The target was the N-terminal domain of GSTU1, a probable glutathione S-transferase from rice (Oryza sativa subsp. indica). Its site combined loops bearing aromatic and aliphatic side chains with a helical surface of mixed nonpolar and charged residues.

Target sequence: KELVLLDFWVSPFGQRCRIAMAEKGLEFEYREEDLGNKSDLLLRSNPVHRKIPVLLHAGRPVSESLVILQYLDDAFPGTP

Starting minibinder, 90 residues: QSFENMSKEELEKILSKVASLMEKPKKEIIKKRNSYKSDEERTKAKIKIISEYEDKIIALFKEIKKKVENGEILLSDKDVKILEFMMYEN

The two are predicted to dock like this:
């Protein structure tokens, strides 16, 4: 709800984000993308690259897996 | 036509392995998060676990690509592009 992850289940890059969120105990809404028919939400949330993963935090998008990991550490401190 | 059925079955087997490789590191990291002697040891162990499973997943995708090239798996052009995205996308 507050956290939404736009993802693709076999992506190793999305997996980094899923593991980090699980370790931090963060509840989130998982949204599986069809990479052959990307959602309007994905295209608006990452208009430059149009790629997953994208984290939406209270509707604000953060893209790129390593950027998302740094963001999670900054916004939800307490684990590495 | 009969190749469609063979390709779907072989792809499903490989994707089942990928699903397992996606779940194992998450379960292992969560289960062990309090079992380490130090924060440094925990961080090193997490990085190693994640890297090992990522390498295995990428190796499986390379194996799929080789089977497609050899004709053992028949994929649509769309599915081939998705496979390449997962192997080479940063």
């Amino acid at each position: 709800k507050e956290l939404v992850l736009l993802d693709f289940w076999v992506s190793p890059f999305g997996q980094r984000c899923r593991i980090a969120m699980a370790e931090k105990g963060l509840e989130f809404e998982y949204r599986e993308e069809d990479l052959g028919n990307k959602s309007d939400l994905l295209l608006r949330s990452n208009p430059v690259h149009r790629k997953i993963p994208v984290l939406l935090h209270a509707g604000r998008p953060v893209s790129e897996s390593l950027v998302i990991l740094q963001y999670l550490d900054d916004a939800f401190p307490g684990t590495p | 036509q009969s190749f469609e059925n063979m390709s779907k079955e072989e792809l499903e087997k490989i994707l089942s392995k990928v699903a397992s490789l996606m779940e194992k590191p998450k379960k292992e990291i969560i289960k062990k998060r309090n079992s380490y002697k130090s924060d440094e040891e925990r961080t090193k162990a997490k990085i190693k676990i994640i890297s090992e499973y990522e390498d295995k997943i990428i190796a499986l995708f390379k194996e799929i690509k080789k089977k497609v090239e050899n004709g053992e798996i028949l994929l649509s052009d769309k599915d081939v592009k998705i496979l390449e995205f997962m192997m080479y996308e940063n």

At the start, the binder's first helix ran from target Trp9 and Val10 to Glu23, its second faced target Arg16, Ile19 and Glu23, and its third met target Phe8, Leu35 and Lys51. All structures and effects on binding described here were computed, not measured.

## Round 1: L15D and M22W

L15D with M22W scored below the starting design, which remained the running best. Binder Leu15 had rested on target Trp9, and binder Met22 on target Val10 and Gln15. The variant could not be placed reliably, so its contacts were unknown. A charge beside an aromatic ring or crowding by the bulky tryptophan may have been responsible.

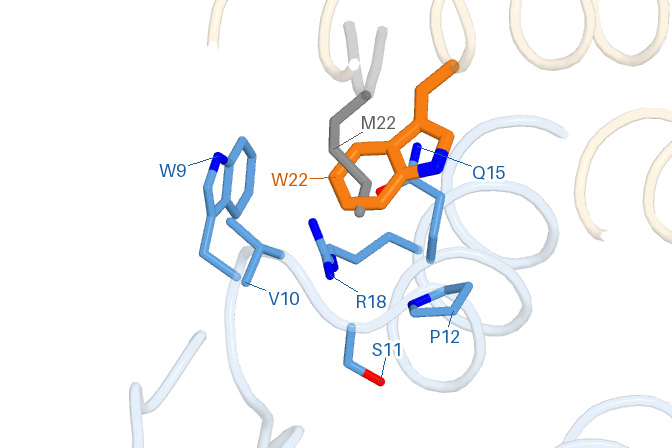
M22W beside target Trp9, Val10 and Gln15, with the old side chain gray, the new one orange and the target's residues blue. The close-ups each come from a single predicted structure, whose polar contacts are dashed; only those that persist from model to model count as bonds in the text.

## Round 2: K26A and I82V

K26A and I82V left predicted binding about the same and were not kept. Binder position 26 traded target Ala22 for Ile19, while binder Val82 touched target Phe8 and Leu35 just as isoleucine had. Neither longer side chain appeared essential.

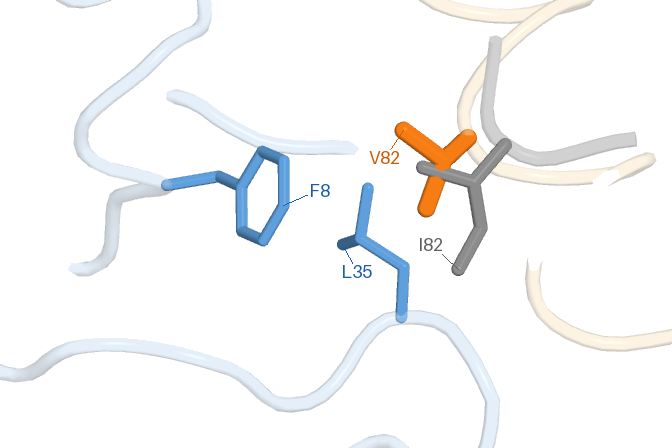
I82V with target Phe8 and Leu35.

## Round 3: K46F and E89Q

K46F plus E89Q gave a probable loss in predicted binding and was set aside. Binder Lys46 had formed a salt bridge with target Glu23, and binder Glu89 had lain against target Phe13. Phenylalanine cannot form that bridge, a possible cost, but the variant's placement was too uncertain to tell.

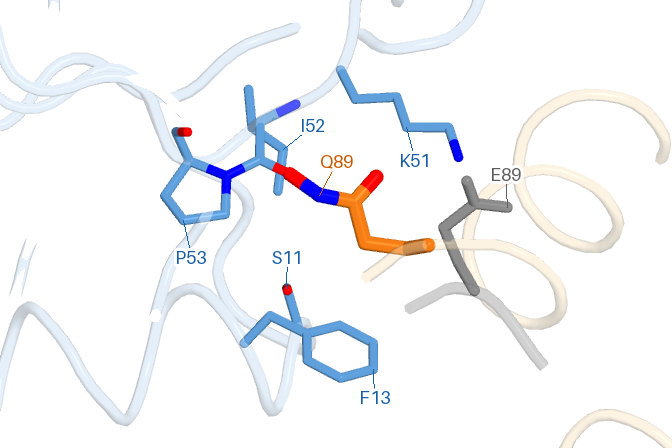
E89Q near target Phe13, Lys51 and Ile52.

## Round 4: I50M, K67M, E89L and N90Q

Together, I50M, K67M, E89L and N90Q were predicted to diminish binding, so the starting design stood. Binder Ile50 had contacted target Ile19, and binder Glu89 target Phe13. Binder Asn90 had only grazed target Glu64, and binder Lys67 had no consistent partner. Without a dependable model of the new complex, no single substitution could be blamed.

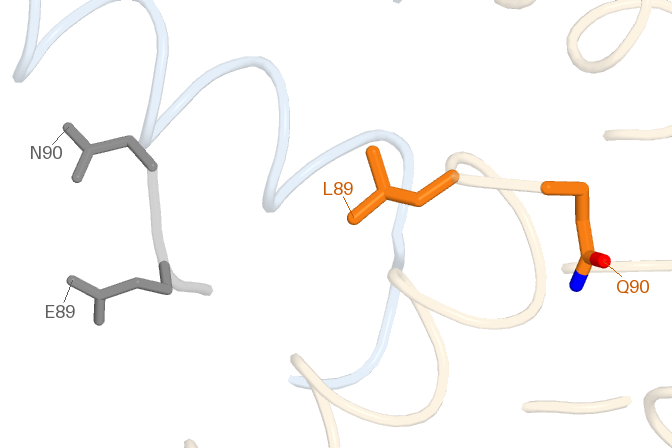
E89L and N90Q, with the old binder laid onto the new pose and no target residue close enough to draw.

## Round 5: E54D and F85W

The variant carrying E54D and F85W scored level with the running best and was dropped. Binder Asp54, though shorter, preserved the salt bridge to target Arg16. Binder Trp85 met target Leu35 and Gly36, whereas phenylalanine had met target Lys51. The binder also shifted, and the contacts it gained and lost may have balanced.

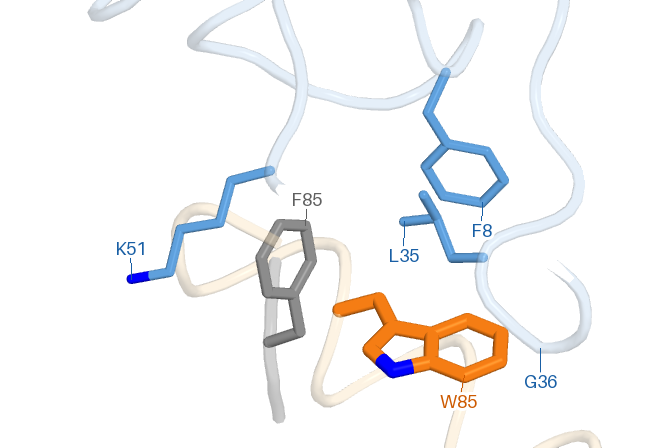
F85W among target Phe8, Leu35, Gly36 and Lys51.

## Round 6: T43R and I50F

T43R and I50F brought a large predicted gain and gave a new running best. Binder Thr43 had lacked a steady partner, but arginine reached target Leu69, hydrogen-bonded to target Gln70 and formed a salt bridge with target Asp73. Binder Phe50 retained the contact with target Ile19 and added Arg16. A long cation suits an acidic patch and an aromatic ring can lie against arginine, so both substitutions plausibly contributed.

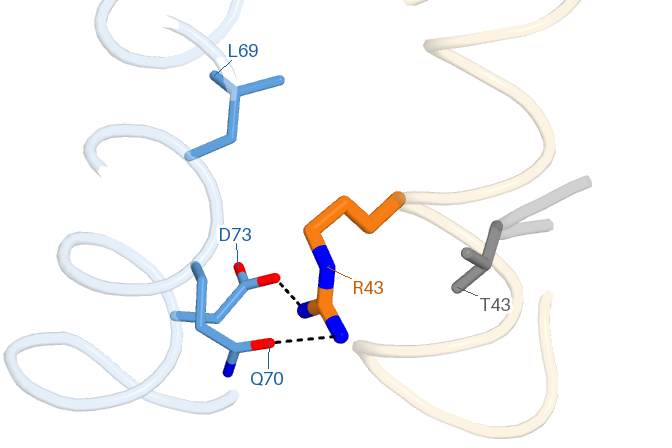
T43R with target Leu69, Gln70 and Asp73, the old binder superimposed on the new pose.

## Round 7: I29L and M86L

With I29L and M86L, predicted binding was far weaker, and both were discarded. Binder Leu29 held target Ile19 but lost Glu23, while binder Leu86 added target Val10 and Ser11 to the existing Phe8 contact. Binder Asp39, Arg43 and Lys46 each lost some packing. Altered side-chain shape may have unsettled the fit, though the contacts did not explain so large a drop.

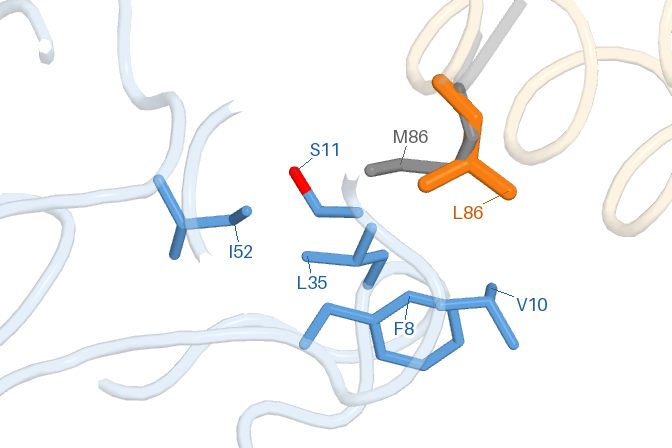
M86L beside target Phe8, Val10 and Ser11.

## Round 8: I29S, D39R, F50H and M86V

The combination of I29S, D39R, F50H and M86V scored far below the running best and was rejected. Binder Ile29 and Phe50 had covered target Ile19, binder Met86 had touched target Phe8, and binder Asp39 had hydrogen-bonded to the backbone of target Gly78. No trustworthy arrangement emerged for the variant. Making three nonpolar side chains smaller or more polar may have outweighed any benefit of a positive charge near target Asp73.

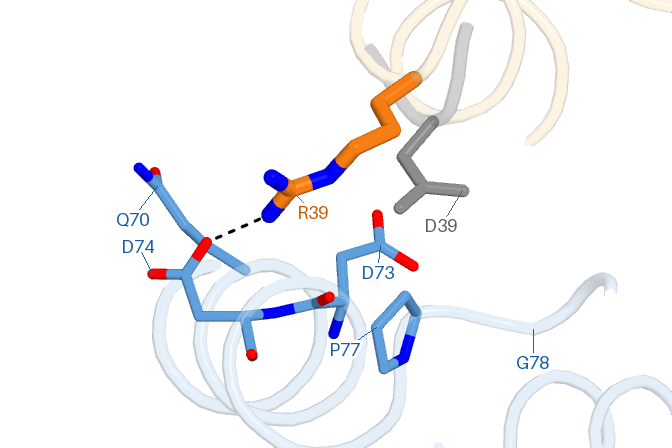
D39R near target Asp73, Asp74, Pro77 and Gly78.

## Round 9: M22Q, I82V and F85E

M22Q, I82V and F85E were predicted to boost binding and were carried forward. Binder Gln22 exchanged methionine's packing against target Val10 and Pro12 for hydrogen bonds to the backbone of target Trp9 and Val10. Binder Val82 reached target Leu35 as well as Phe8. Binder position 85 left target Leu35 to lie against Lys51 and form a salt bridge with Lys38. An acid should suit those two target lysines, although its effect was not isolated.

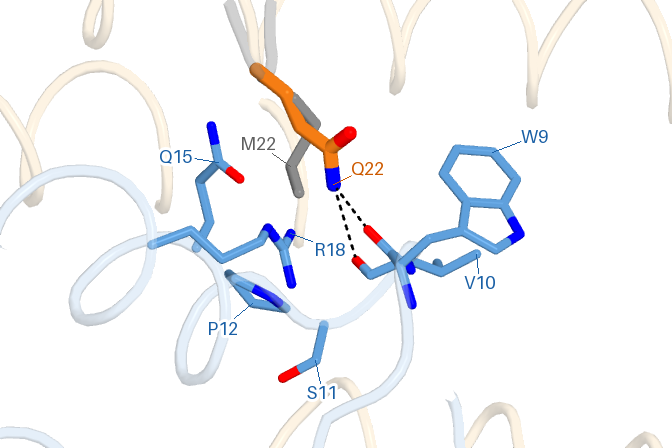
M22Q with target Trp9, Val10, Pro12 and Gln15.

## Round 10: Q22M and D39K

Q22M with D39K made no clear difference to predicted binding, and the running best stayed. Binder Met22 again packed along target Val10 to Pro12 in place of glutamine's hydrogen bonds. Binder Lys39 bonded to the backbone of target Pro77, giving up aspartate's bonds to target Gly78 and Thr79 but also its like-charge approach to target Asp73. These looked like roughly even trades.

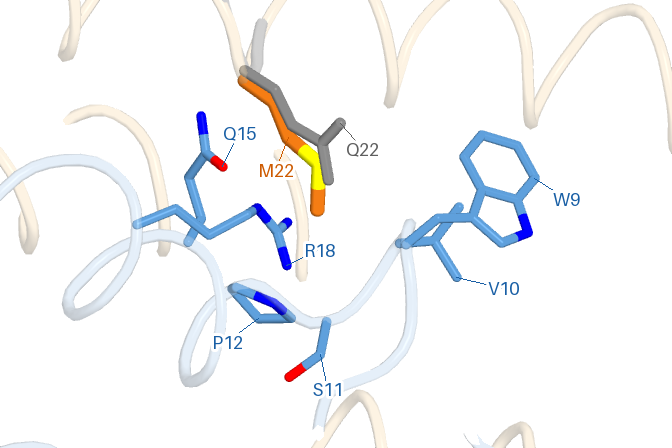
Q22M beside target Val10, Ser11, Pro12 and Gln15.

## Round 11: Q22M, D39K and R43T

Q22M, D39K and R43T produced a predicted loss and were not retained. Binder Met22 packed much as in round 10, and binder Lys39 touched target Pro80. Binder Thr43 offered nothing to replace arginine's bonds to target Gln70 and Asp73. Because only R43T separated this variant from the neutral one in round 10, the comparison pointed to binder Arg43 as an important contributor.

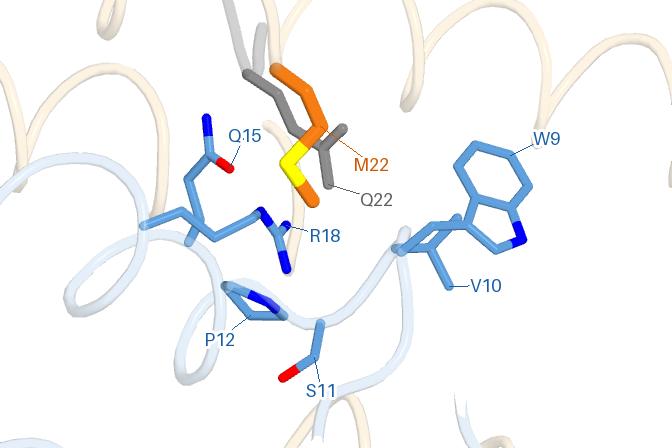
Q22M among target Trp9, Val10, Ser11 and Gln15.

## Round 12: P25D and K26A

P25D and K26A scored slightly above the running best and were adopted. Both binder positions touched target Ile19 before and after, so local contacts did not explain the small gain. Farther away, binder Lys78 acquired a hydrogen bond to the backbone of target Gly36.

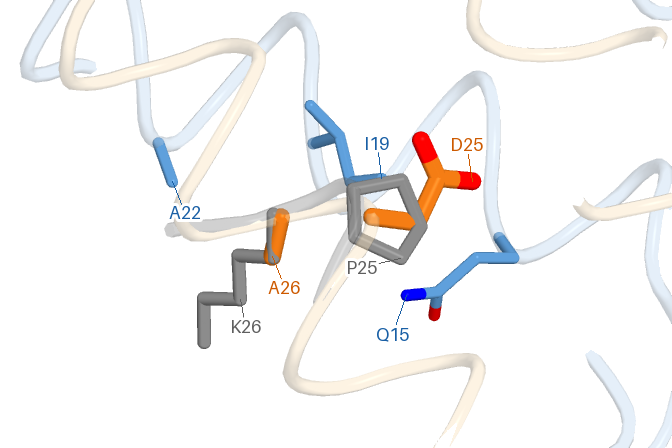
K26A and P25D with target Gln15, Ile19 and Ala22.

## Round 13: R43N and E89T

Predicted binding was weaker with R43N and E89T, and neither was kept. Binder Arg43 had paired with target Asp73, and binder Glu89 with target Arg16. Their shorter, neutral replacements merely brushed target Asp73 and Phe13, respectively. Losing two salt bridges was a likely cause, consistent with round 11.

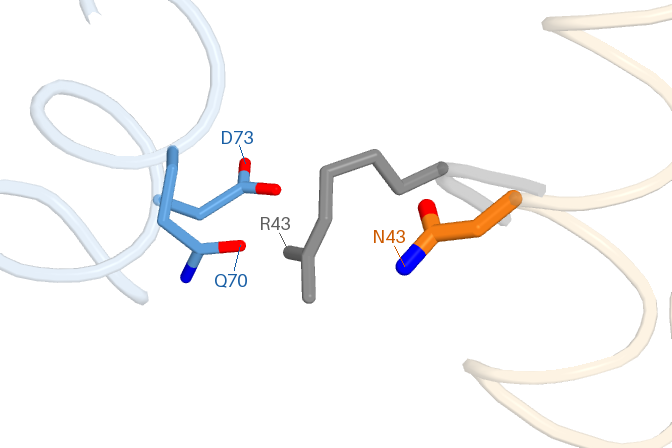
R43N beside target Gln70 and Asp73.

## Round 14: R33L, N34R, S51R and Y88E

R33L, N34R, S51R and Y88E yielded a predicted gain and entered the running best. Binder Leu33 preserved the packing against target Glu23, and binder position 34, previously unengaged, now hydrogen-bonded to the backbone of target Ala22 and Glu23. Binder Glu88 replaced a glancing contact at target Phe13 with a salt bridge to Lys51. These additions may have outweighed the placement of binder Arg51 near the like-charged target Arg16.

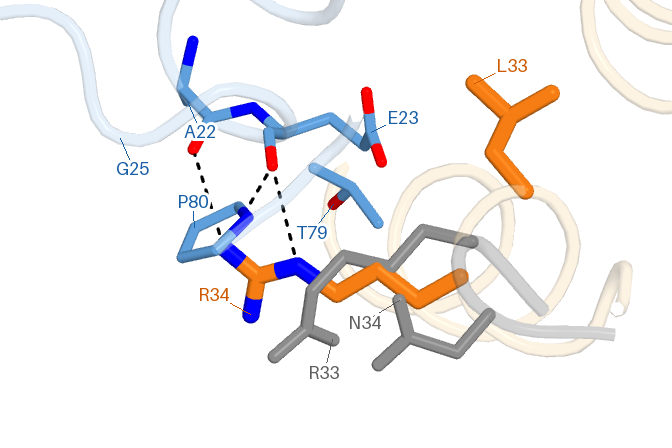
N34R and R33L near target Ala22, Glu23 and Gly25.

## The resulting design

The round 14 variant was the overall best, scoring far above the start with a confidently modelled interface. It carried M22Q, P25D, K26A, R33L, N34R, T43R, I50F, S51R, I82V, F85E and Y88E.

Final sequence: QSFENMSKEELEKILSKVASLQEKDAKEIIKKLRSYKSDEERRKAKIKIFREYEDKIIALFKEIKKKVENGEILLSDKDVKVLEEMMEEN

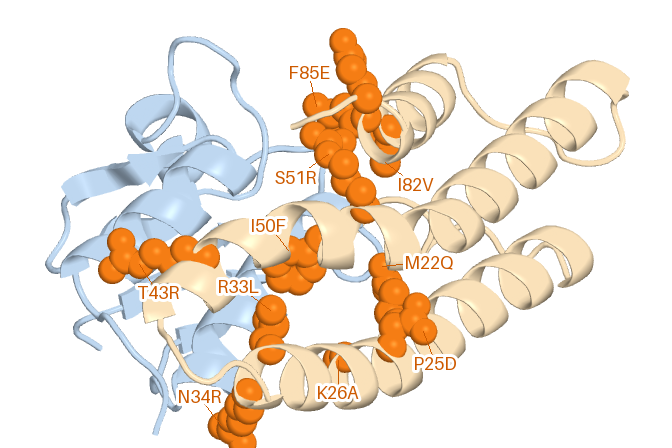
The final complex, with the target pale blue, the binder pale orange and side chains that differ from the start as orange spheres.

## What the predictions favored

The predictions favored nonpolar packing surrounded by complementary charges. The best-supported choice was arginine at binder position 43, reaching the acidic patch at target Asp73 and Asp74. Support for other choices came from grouped substitutions and modelled contacts: phenylalanine at binder position 50 over target Arg16 and Ile19, acids at binder positions 85 and 88 for target Lys38 and Lys51, acids at binder positions 54 and 89 for target Arg16, and arginine at binder position 34 for the target backbone.

Binder Leu15, Val18, Val82 and Met86 covered the nonpolar patch at target Phe8, Trp9 and Val10, while binder Ile29 covered target Ile19. Binder position 22 appeared to accept glutamine or methionine, and position 82 valine or isoleucine.

The predictions argued against short, neutral side chains at binder position 43. With less certainty about individual causes, they also disfavored aspartate at binder position 15, tryptophan at 22, removal of the charge at 46 or 89, and replacement of Ile29 and Met86 together, even by a residue as similar as leucine.